# Computed effects of sequence swaps in a minibinder against ribosomal protein S6

The target was ribosomal protein S6 from Lasiosphaeria, possibly a single domain of it.

Target sequence: MLYEVIGMVRQGNLNEVKELVLIAGKTVLQQGGVIRDIKNWGTFMLPSSASLNQVRHTRAHYFLMRYDASTKTHREVYRELARDPRVIRATGVTLGNNKLETLSKFGPMNWRRMD

Starting binder, the first template: DEKFILEQFEKSNASEKFESFYRRVEKNAKSVSKKEIEDILSVFGDSPTMKKHQETVILNFLKENGIKLID

In silico complex, binder last:
């Protein structure tokens, strides 16, 4: 199934973003998934400020990864990102099911239900 | 493996374009059009999720700064 994760990483060290992208990417590949896309967008404001390790952040470094994987693999990727002390927030989304029209129509996606 | 993953990890200019947008709007704008928002969101290309996320951020910024959304 096609999945997307967006990671919002604390600022200050690009190597931390690279390491997180590697962790997520390796998990996908090691479990037989296929990476479709990786984006390094840079720093953007968060929709609302968030606390990480008792430090409030208003901005984060955003990256995206799209991949084909099992639901189990996707949940593991999300969990690894969400648990990491360097990640302010992670969002996981199902982009498609087994139907072609879901992939060609980016319609009502319920990214809030990644769990 | 690592080489493949990292080759896709080039920095985009999207964040710089957003910073310029916010600075201009904060200093000089009384209103922002829907077209201006669509144009700046286009930097995210084929990611409707990221566009929706950052649209929310822009709209919150306009509301917090008393900037009118038009068109």
């Amino acid at each position: 199934m096609l999945y997307e994760v967006i990671g919002m990483v604390r600022q200050g060290n690009l190597n931390e973003v690279k390491e997180l992208v590697l962790i997520a990417g390796k998990t996908v590949l090691q479990q037989g998934g296929v990476i479709r896309d990786i984006k390094n967008w840079g720093t953007f404001m968060l929709p609302s400020s968030a606390s990480l390790n008792q430090v409030r952040h208003t901005r984060a470094h955003y990256f995206l990864m799209r991949y084909d994987a099992s639901t189990k693999t996707h949940r593991e990727v999300y969990r690894e990102l969400a648990r990491d002390p360097r990640v302010i927030r992670a969002t996981g989304v199902t982009l498609g099911n087994n139907k072609l029209e879901t992939l060609s129509k980016f319609g009502p996606m319920n990214w809030r239900r990644m769990d | 493996d690592e080489k493949f993953i990292l080759e896709q990890f080039e920095k985009s200019n999207a964040s710089e374009k957003f910073e310029s947008f916010y600075r201009r709007v904060e200093k000089n704008a009384k209103s922002v059009s829907k077209k201006e928002i669509e144009d700046i969101l286009s930097v995210f290309g084929d990611s409707p999720t990221m566009k929706k996320h950052q649209e929310t951020v822009i709209l919150n910024f306009l509301k917090e700064n008393g900037i009118k959304l038009i068109d």

Structures and effects alike were computed: each effect came from a structure prediction model's scoring of the interface, and none has been confirmed by experiment.

## 1. D46E

The first design carried D46E, in the loop before binder helix 4, and predicted affinity was essentially unchanged. D46 had paired with target R66 twice, through a backbone H-bond and a side-chain salt bridge. E46 kept the H-bond, but the salt bridge was no longer seen. The backbone link may have been enough to hold this spot. The template stayed as it was.

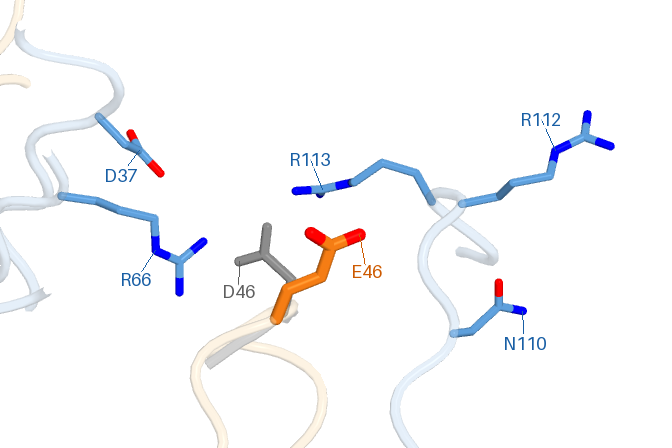
Close-up of D46E with target residues D37, R66, N110, R112 and R113; the old side chain is gray, the new one orange and the target blue. In every panel, a dashed line is a polar contact in that particular model; some don't hold up in repeat predictions, and the text doesn't count them.

## 2. Q54M and E55K

This design combined two neighboring swaps on binder helix 4, Q54M and E55K; the model saw no real change in binding. M54 kept Q54's contact with target F44 and added Y62. K55 gained contacts with target M109 and W111 and an H-bond to the backbone of N110, where E55 had touched nothing steadily. Binder S47 lost its contact with target W41, which may have offset some of this. Neither swap was carried forward.

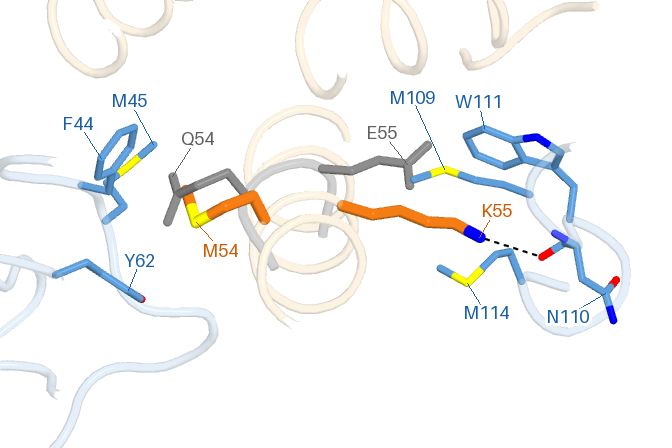
Close-up of Q54M and E55K with target residues F44, M45, Y62, M109, N110, W111 and M114.

## 3. I5F and M50R

I5F on binder helix 1 was paired with M50R on helix 4, and the design was predicted to bind far more weakly. I5 had sat among target V21, L22, G25, K26 and L29, while M50 had touched W41, F44 and Y62. With both swaps, the model could no longer place the binder with confidence, so the new contacts cannot be read. Phenylalanine may be too bulky for the first site and arginine too polar for the second, but the pair does not show which did the harm. The template was kept.

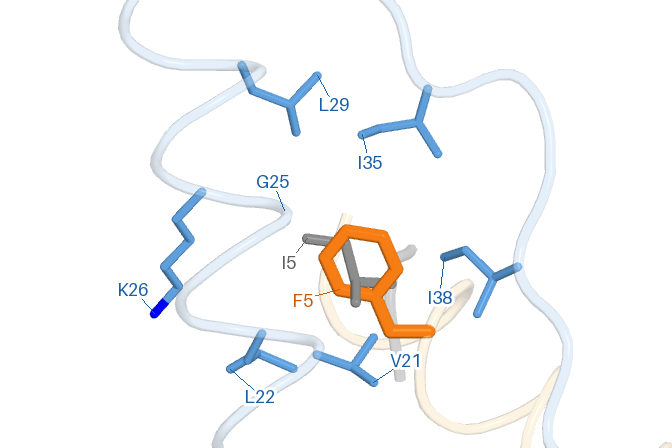
Close-up of I5F with target residues V21, L22, G25, K26, L29, I35 and I38.

## 4. E19D

E19D, on binder helix 2, left the design about as likely to bind, by the model. Both side chains formed a salt bridge with target R59. The shared negative charge probably mattered more here than the length of the side chain. The template did not change.

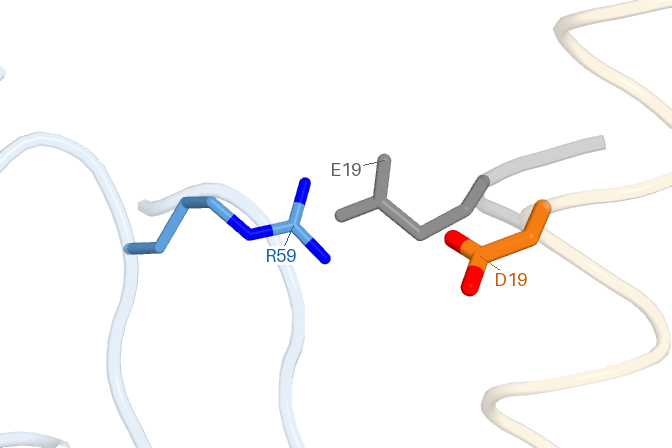
Close-up of E19D with target residue R59.

## 5. I5A and F44H

The fifth design joined I5A on binder helix 1 to F44H on helix 3, and its predicted affinity was lower. A5 gave up the whole nonpolar group around I5 and kept only a faint touch on target I38. H44 still reached the same target residues as the binder's F44 had, W41 and F44. The lost bulk at position 5 is a likely cause, though the more polar histidine may have contributed. Both swaps were dropped.

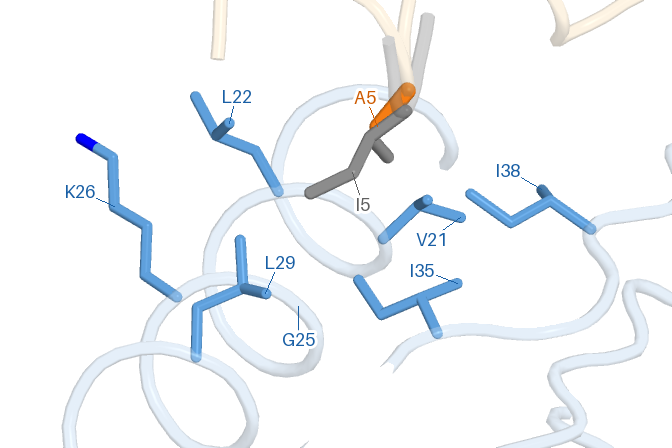
Close-up of I5A with target residues V21, L22, G25, K26, L29, I35 and I38.

## 6. S15A and E55K

S15A on binder helix 2 came with E55K on helix 4, and the predicted effect was positive. A15 lay against target G42 and F44, just as S15 had. K55 again reached target M109 and W111 and H-bonded to the backbone of N110. Elsewhere, binder A14 gained W41 and E38 an H-bond to W111, while S47 lost W41. Removing a hydroxyl from a nonpolar contact could have helped, but the two swaps were not separated. Both entered the template.

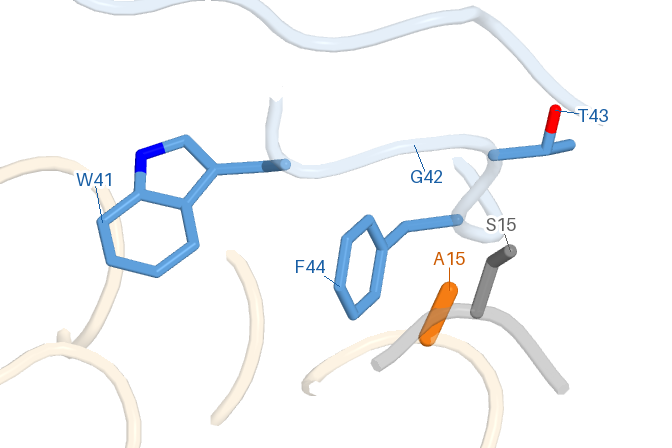
Close-up of S15A with target residues W41, G42, T43 and F44.

## 7. F4L and A14S

With F4L on binder helix 1 and A14S at the start of helix 2, the design was less likely to bind, by the model. L4 lost the contact that F4 had made with target I35, and S14 touched W41 and F44 only lightly. F9 and S47 of the binder picked up new contacts, which evidently did not compensate. Leucine may have been too small to replace the aromatic ring, but the share of each swap is unknown. The template held.

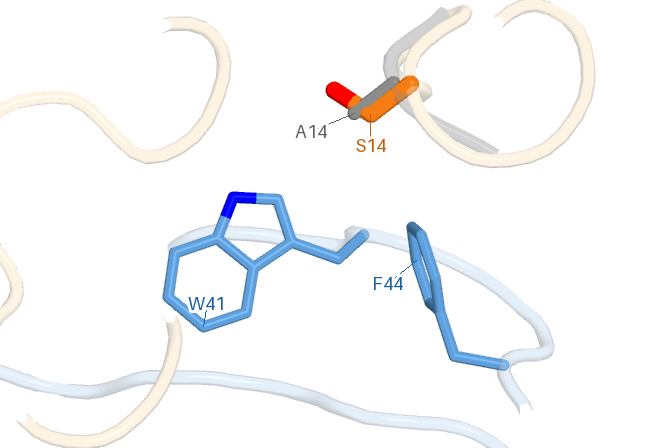
Close-up of A14S with target residues W41 and F44.

## 8. L6Q and F9I

L6Q, on binder helix 1, was combined with F9I in the loop that follows; this design was predicted to bind more weakly. Q6 kept target L22 but lost K18. F9 had covered L14, V17, K18, V21, I38 and N40, of which I9 held only V21 and I38. Binder E10 gained a salt bridge with target K39, yet it also came close to the like-charged D37. The smaller, non-aromatic side chain at position 9 probably left part of the surface uncovered, and polar Q6 may have added to the loss. Neither swap was kept.

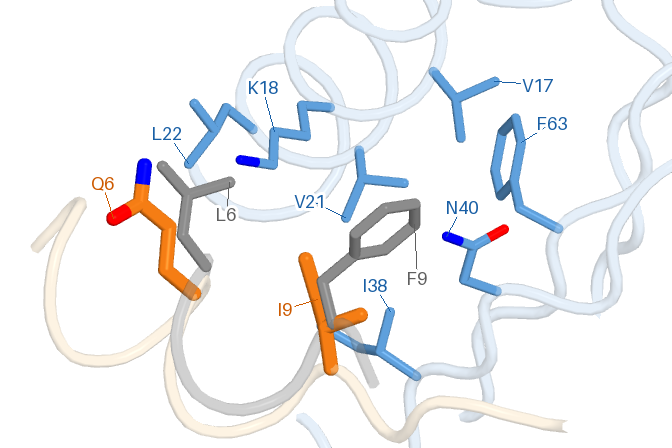
Close-up of L6Q and F9I with target residues V17, K18, V21, L22, I38, N40 and F63.

## 9. A15S and E38K

A15S returned serine to binder helix 2, alongside E38K on helix 3, and the predicted effect was negative. S15 touched the same target residues as A15, G42 and F44. K38 lost both the packing and the H-bond that E38 had made with target W111. Either the restored hydroxyl or the missing W111 contacts could account for the drop. The template remained unchanged.

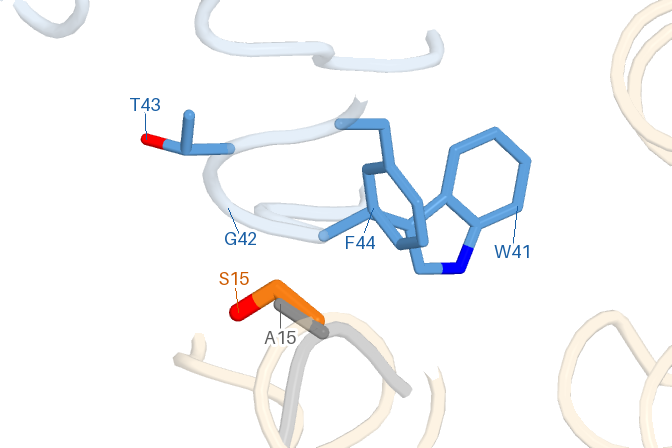
Close-up of A15S with target residues W41, G42, T43 and F44.

## 10. P48V

P48V, a lone swap at the start of binder helix 4, gave a design predicted to bind more tightly. V48 kept target F106 but lost L95. Binder S47 regained W41, while A14, T49 and M50 each lost a contact. The contacts shrank overall, so they do not explain the gain. V48 joined the template.

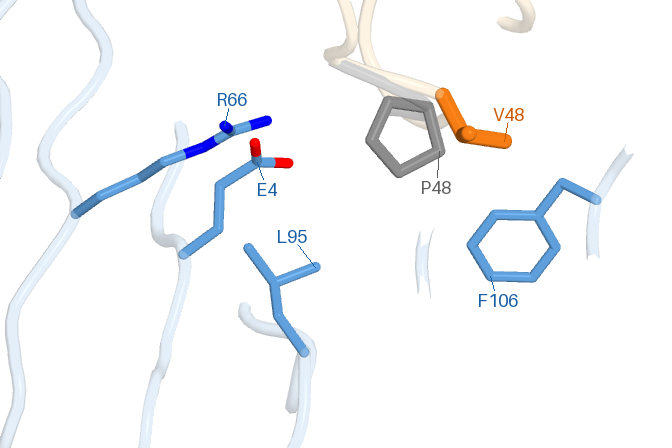
Close-up of P48V with target residues E4, R66, L95 and F106.

## 11. Q54M

Here Q54M was tried alone on binder helix 4, and predicted affinity was lower. In this template, Q54 touched target F44 and its side chain H-bonded to the backbone of M45. M54 kept F44 and gained Y62, but methionine's side chain could not replace that H-bond, which plausibly accounts for the loss. Q54 stayed in the template.

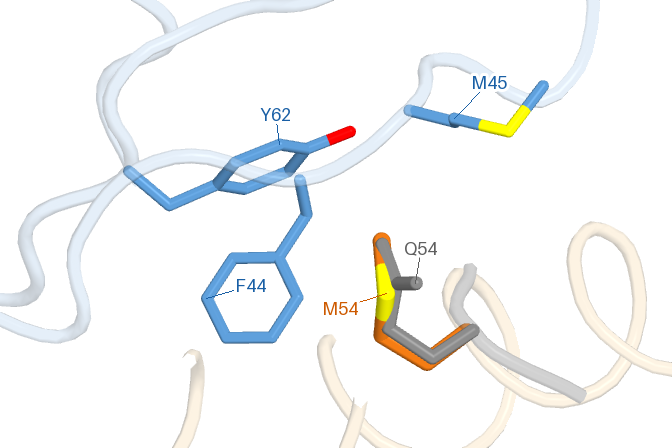
Close-up of Q54M with target residues F44, M45 and Y62.

## 12. I5L

I5L, on binder helix 1, produced no meaningful change in predicted binding. L5 kept target L22, G25 and L29 and gave up V21, K26 and I35. Leucine is as large and as nonpolar as isoleucine, which may be why the loss of contacts cost little. I5 was retained.

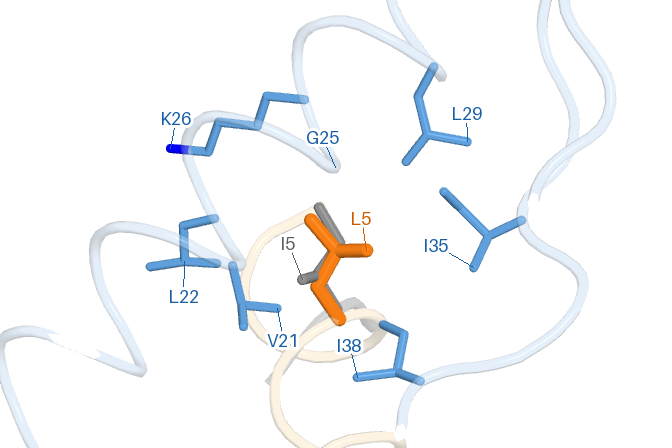
Close-up of I5L with target residues V21, L22, G25, K26, L29, I35 and I38.

## 13. E10G and K52R

This design paired E10G, in the loop after binder helix 1, with K52R on helix 4, and it was less likely to bind, by the model. Position 10 only grazed target N40 before and after, and position 52 had no steady target contact with either residue. The contacts offer no explanation. Glycine may have loosened the loop, but that is only a possibility. Neither swap was carried forward.

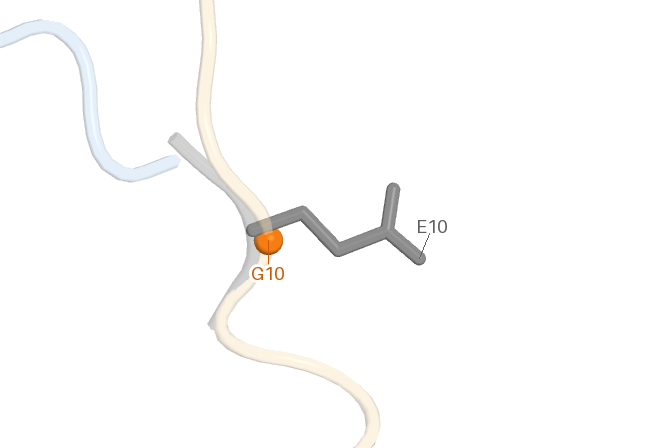
Close-up of E10G, with no target residue close enough to be drawn.

## 14. E19D

E19D was repeated in the newer template, and predicted affinity again barely moved. This time E19 had no steady contact, whereas D19 formed a salt bridge with target R59. That one salt bridge apparently added little. The template kept E19.

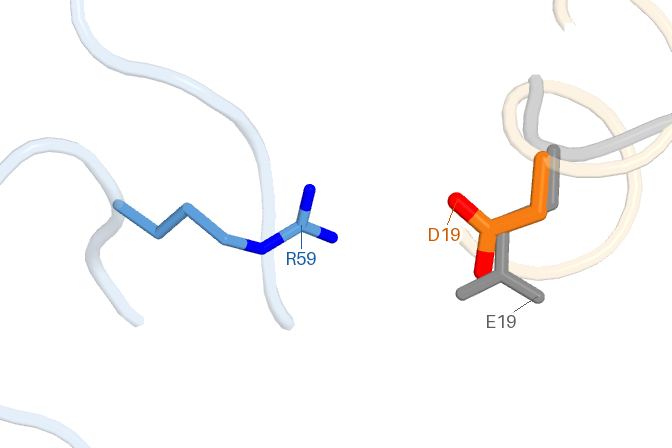
Close-up of E19D with target residue R59.

## 15. S47R

S47R, in the loop before binder helix 4, was predicted to bind more weakly. S47 had H-bonded to target E4 and packed against W41. R47 kept W41, reached L64 and formed a salt bridge with D37, but lost E4 and came close to the positive charges of K39 and R66. Repulsion between like charges is a reasonable explanation. S47 was kept.

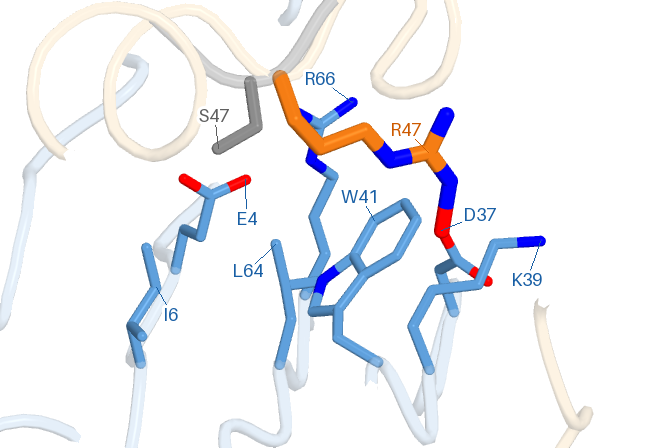
Close-up of S47R with target residues E4, I6, D37, K39, W41, L64 and R66.

## 16. A14G and A15S

Two adjacent swaps on binder helix 2, A14G and A15S, made up this design, and predicted affinity was far lower. G14 grazed target W41 and F44 as A14 had, and S15 kept G42 and F44. Binder I5 lost K26 and L29, and S12's backbone pairing with N40 gave way to a side-chain H-bond. Glycine tends to loosen helices, which may have played a part, but the swaps were not separated. The template stood.

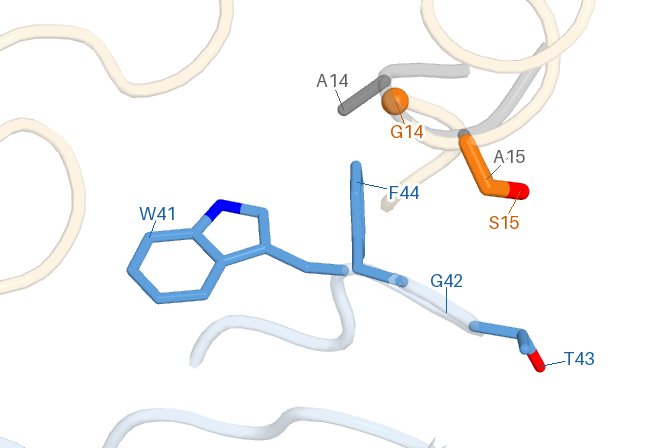
Close-up of A14G and A15S with target residues W41, G42, T43 and F44.

## 17. I37V

I37V, on binder helix 3, left predicted binding about level. Both side chains packed against target W111, and the slightly smaller valine seemed to serve as well. I37 stayed.

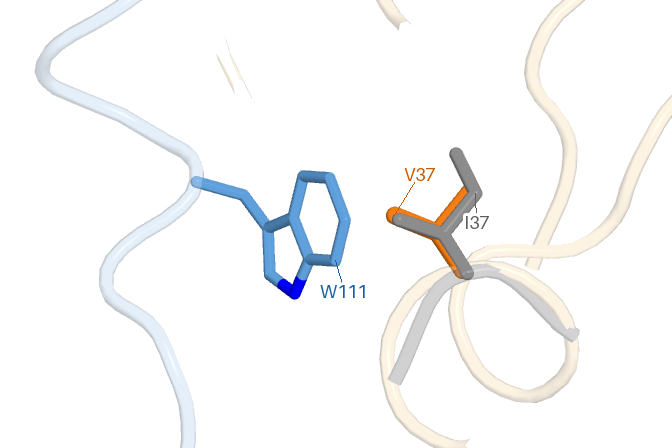
Close-up of I37V with target residue W111.

## 18. D1S and K55D

D1S at the binder's first residue was joined to K55D on helix 4, and the design was more likely to bind, by the model. S1, like D1, only brushed target L29. D55 kept M109 but lost W111 and the H-bond to N110's backbone. Binder H53 gained Y62, while E38 and L41 each lost a contact. With fewer contacts at position 55, the gain remains unexplained, and neither swap can be credited alone. Both entered the template.

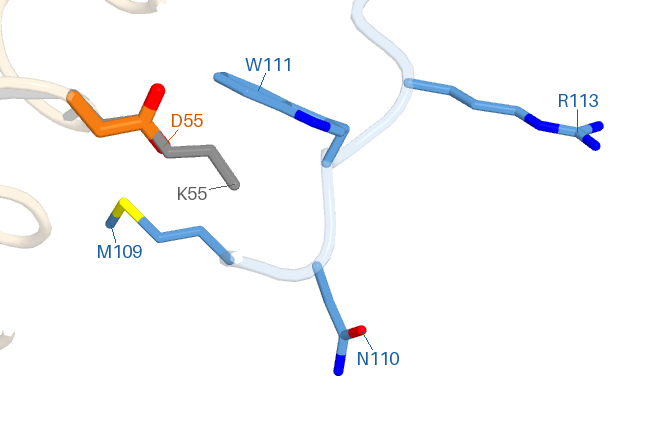
Close-up of K55D with target residues M109, N110, W111 and R113.

## 19. E38Q and V43T

E38Q and V43T, both on binder helix 3, together had next to no predicted effect. Neither E38 nor Q38 held a steady target contact in this template, and V43's faint touch on W41 disappeared with T43. Positions contributing so little would be expected to tolerate such changes. The template was not altered.

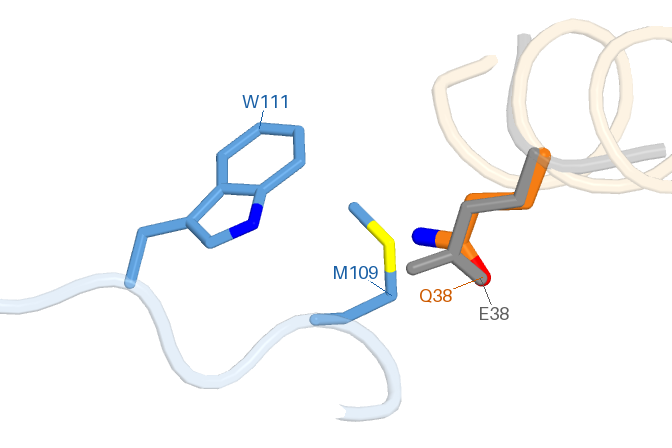
Close-up of E38Q with target residues M109 and W111.

## Final design

The best design overall was the one from section 18, which combined D1S, S15A, P48V and E55D relative to the start. Its predicted affinity was much higher than that of the starting binder.

Final binder sequence: SEKFILEQFEKSNAAEKFESFYRRVEKNAKSVSKKEIEDILSVFGDSVTMKKHQDTVILNFLKENGIKLID

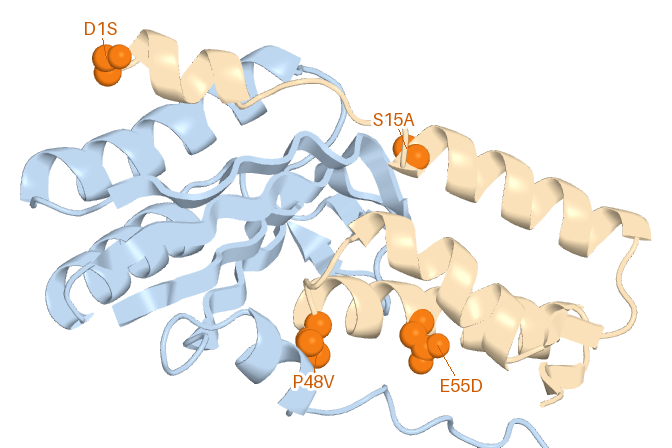
The whole final complex, with the target pale blue, the binder pale orange and the side chains that differ from the start shown as orange spheres.

## What this target favors in a binder

The predictions favor a nonpolar face on binder helix 1. Position 5 wants a mid-sized aliphatic side chain facing target V21, L22, G25 and L29: isoleucine and leucine performed alike, while alanine and phenylalanine appeared only in weaker pairs. F4, L6 and F9 are worth keeping, since designs that trimmed them or made them polar fell back, though always with two swaps at once.

Around target W41 and F44, small alanines at 14 and 15 look best. Serine at 15 was on the weaker side of every comparison, but never alone. M50 and F44 of the binder also serve this aromatic patch, and polar replacements there came only in losing pairs.

Near helix 4, position 47 favors a small serine over arginine, which met target K39 and R66. Position 48 favors valine over proline, for reasons the contacts do not show. Q54 is best kept for its H-bond to M45's backbone: methionine was weaker when tested alone, though neutral alongside E55K. An acid suits position 46, facing R66, and position 19, near R59, with length mattering little.

Position 55 is unsettled: lysine and then aspartate each arrived in an improved pair, so neither charge is a rule. E10 and K52 are safer left alone, since changing them together was unfavorable without a visible cause. Above all, avoid trading nonpolar bulk for polarity in the buried contacts, and avoid adding positive charge beside K39 and R66.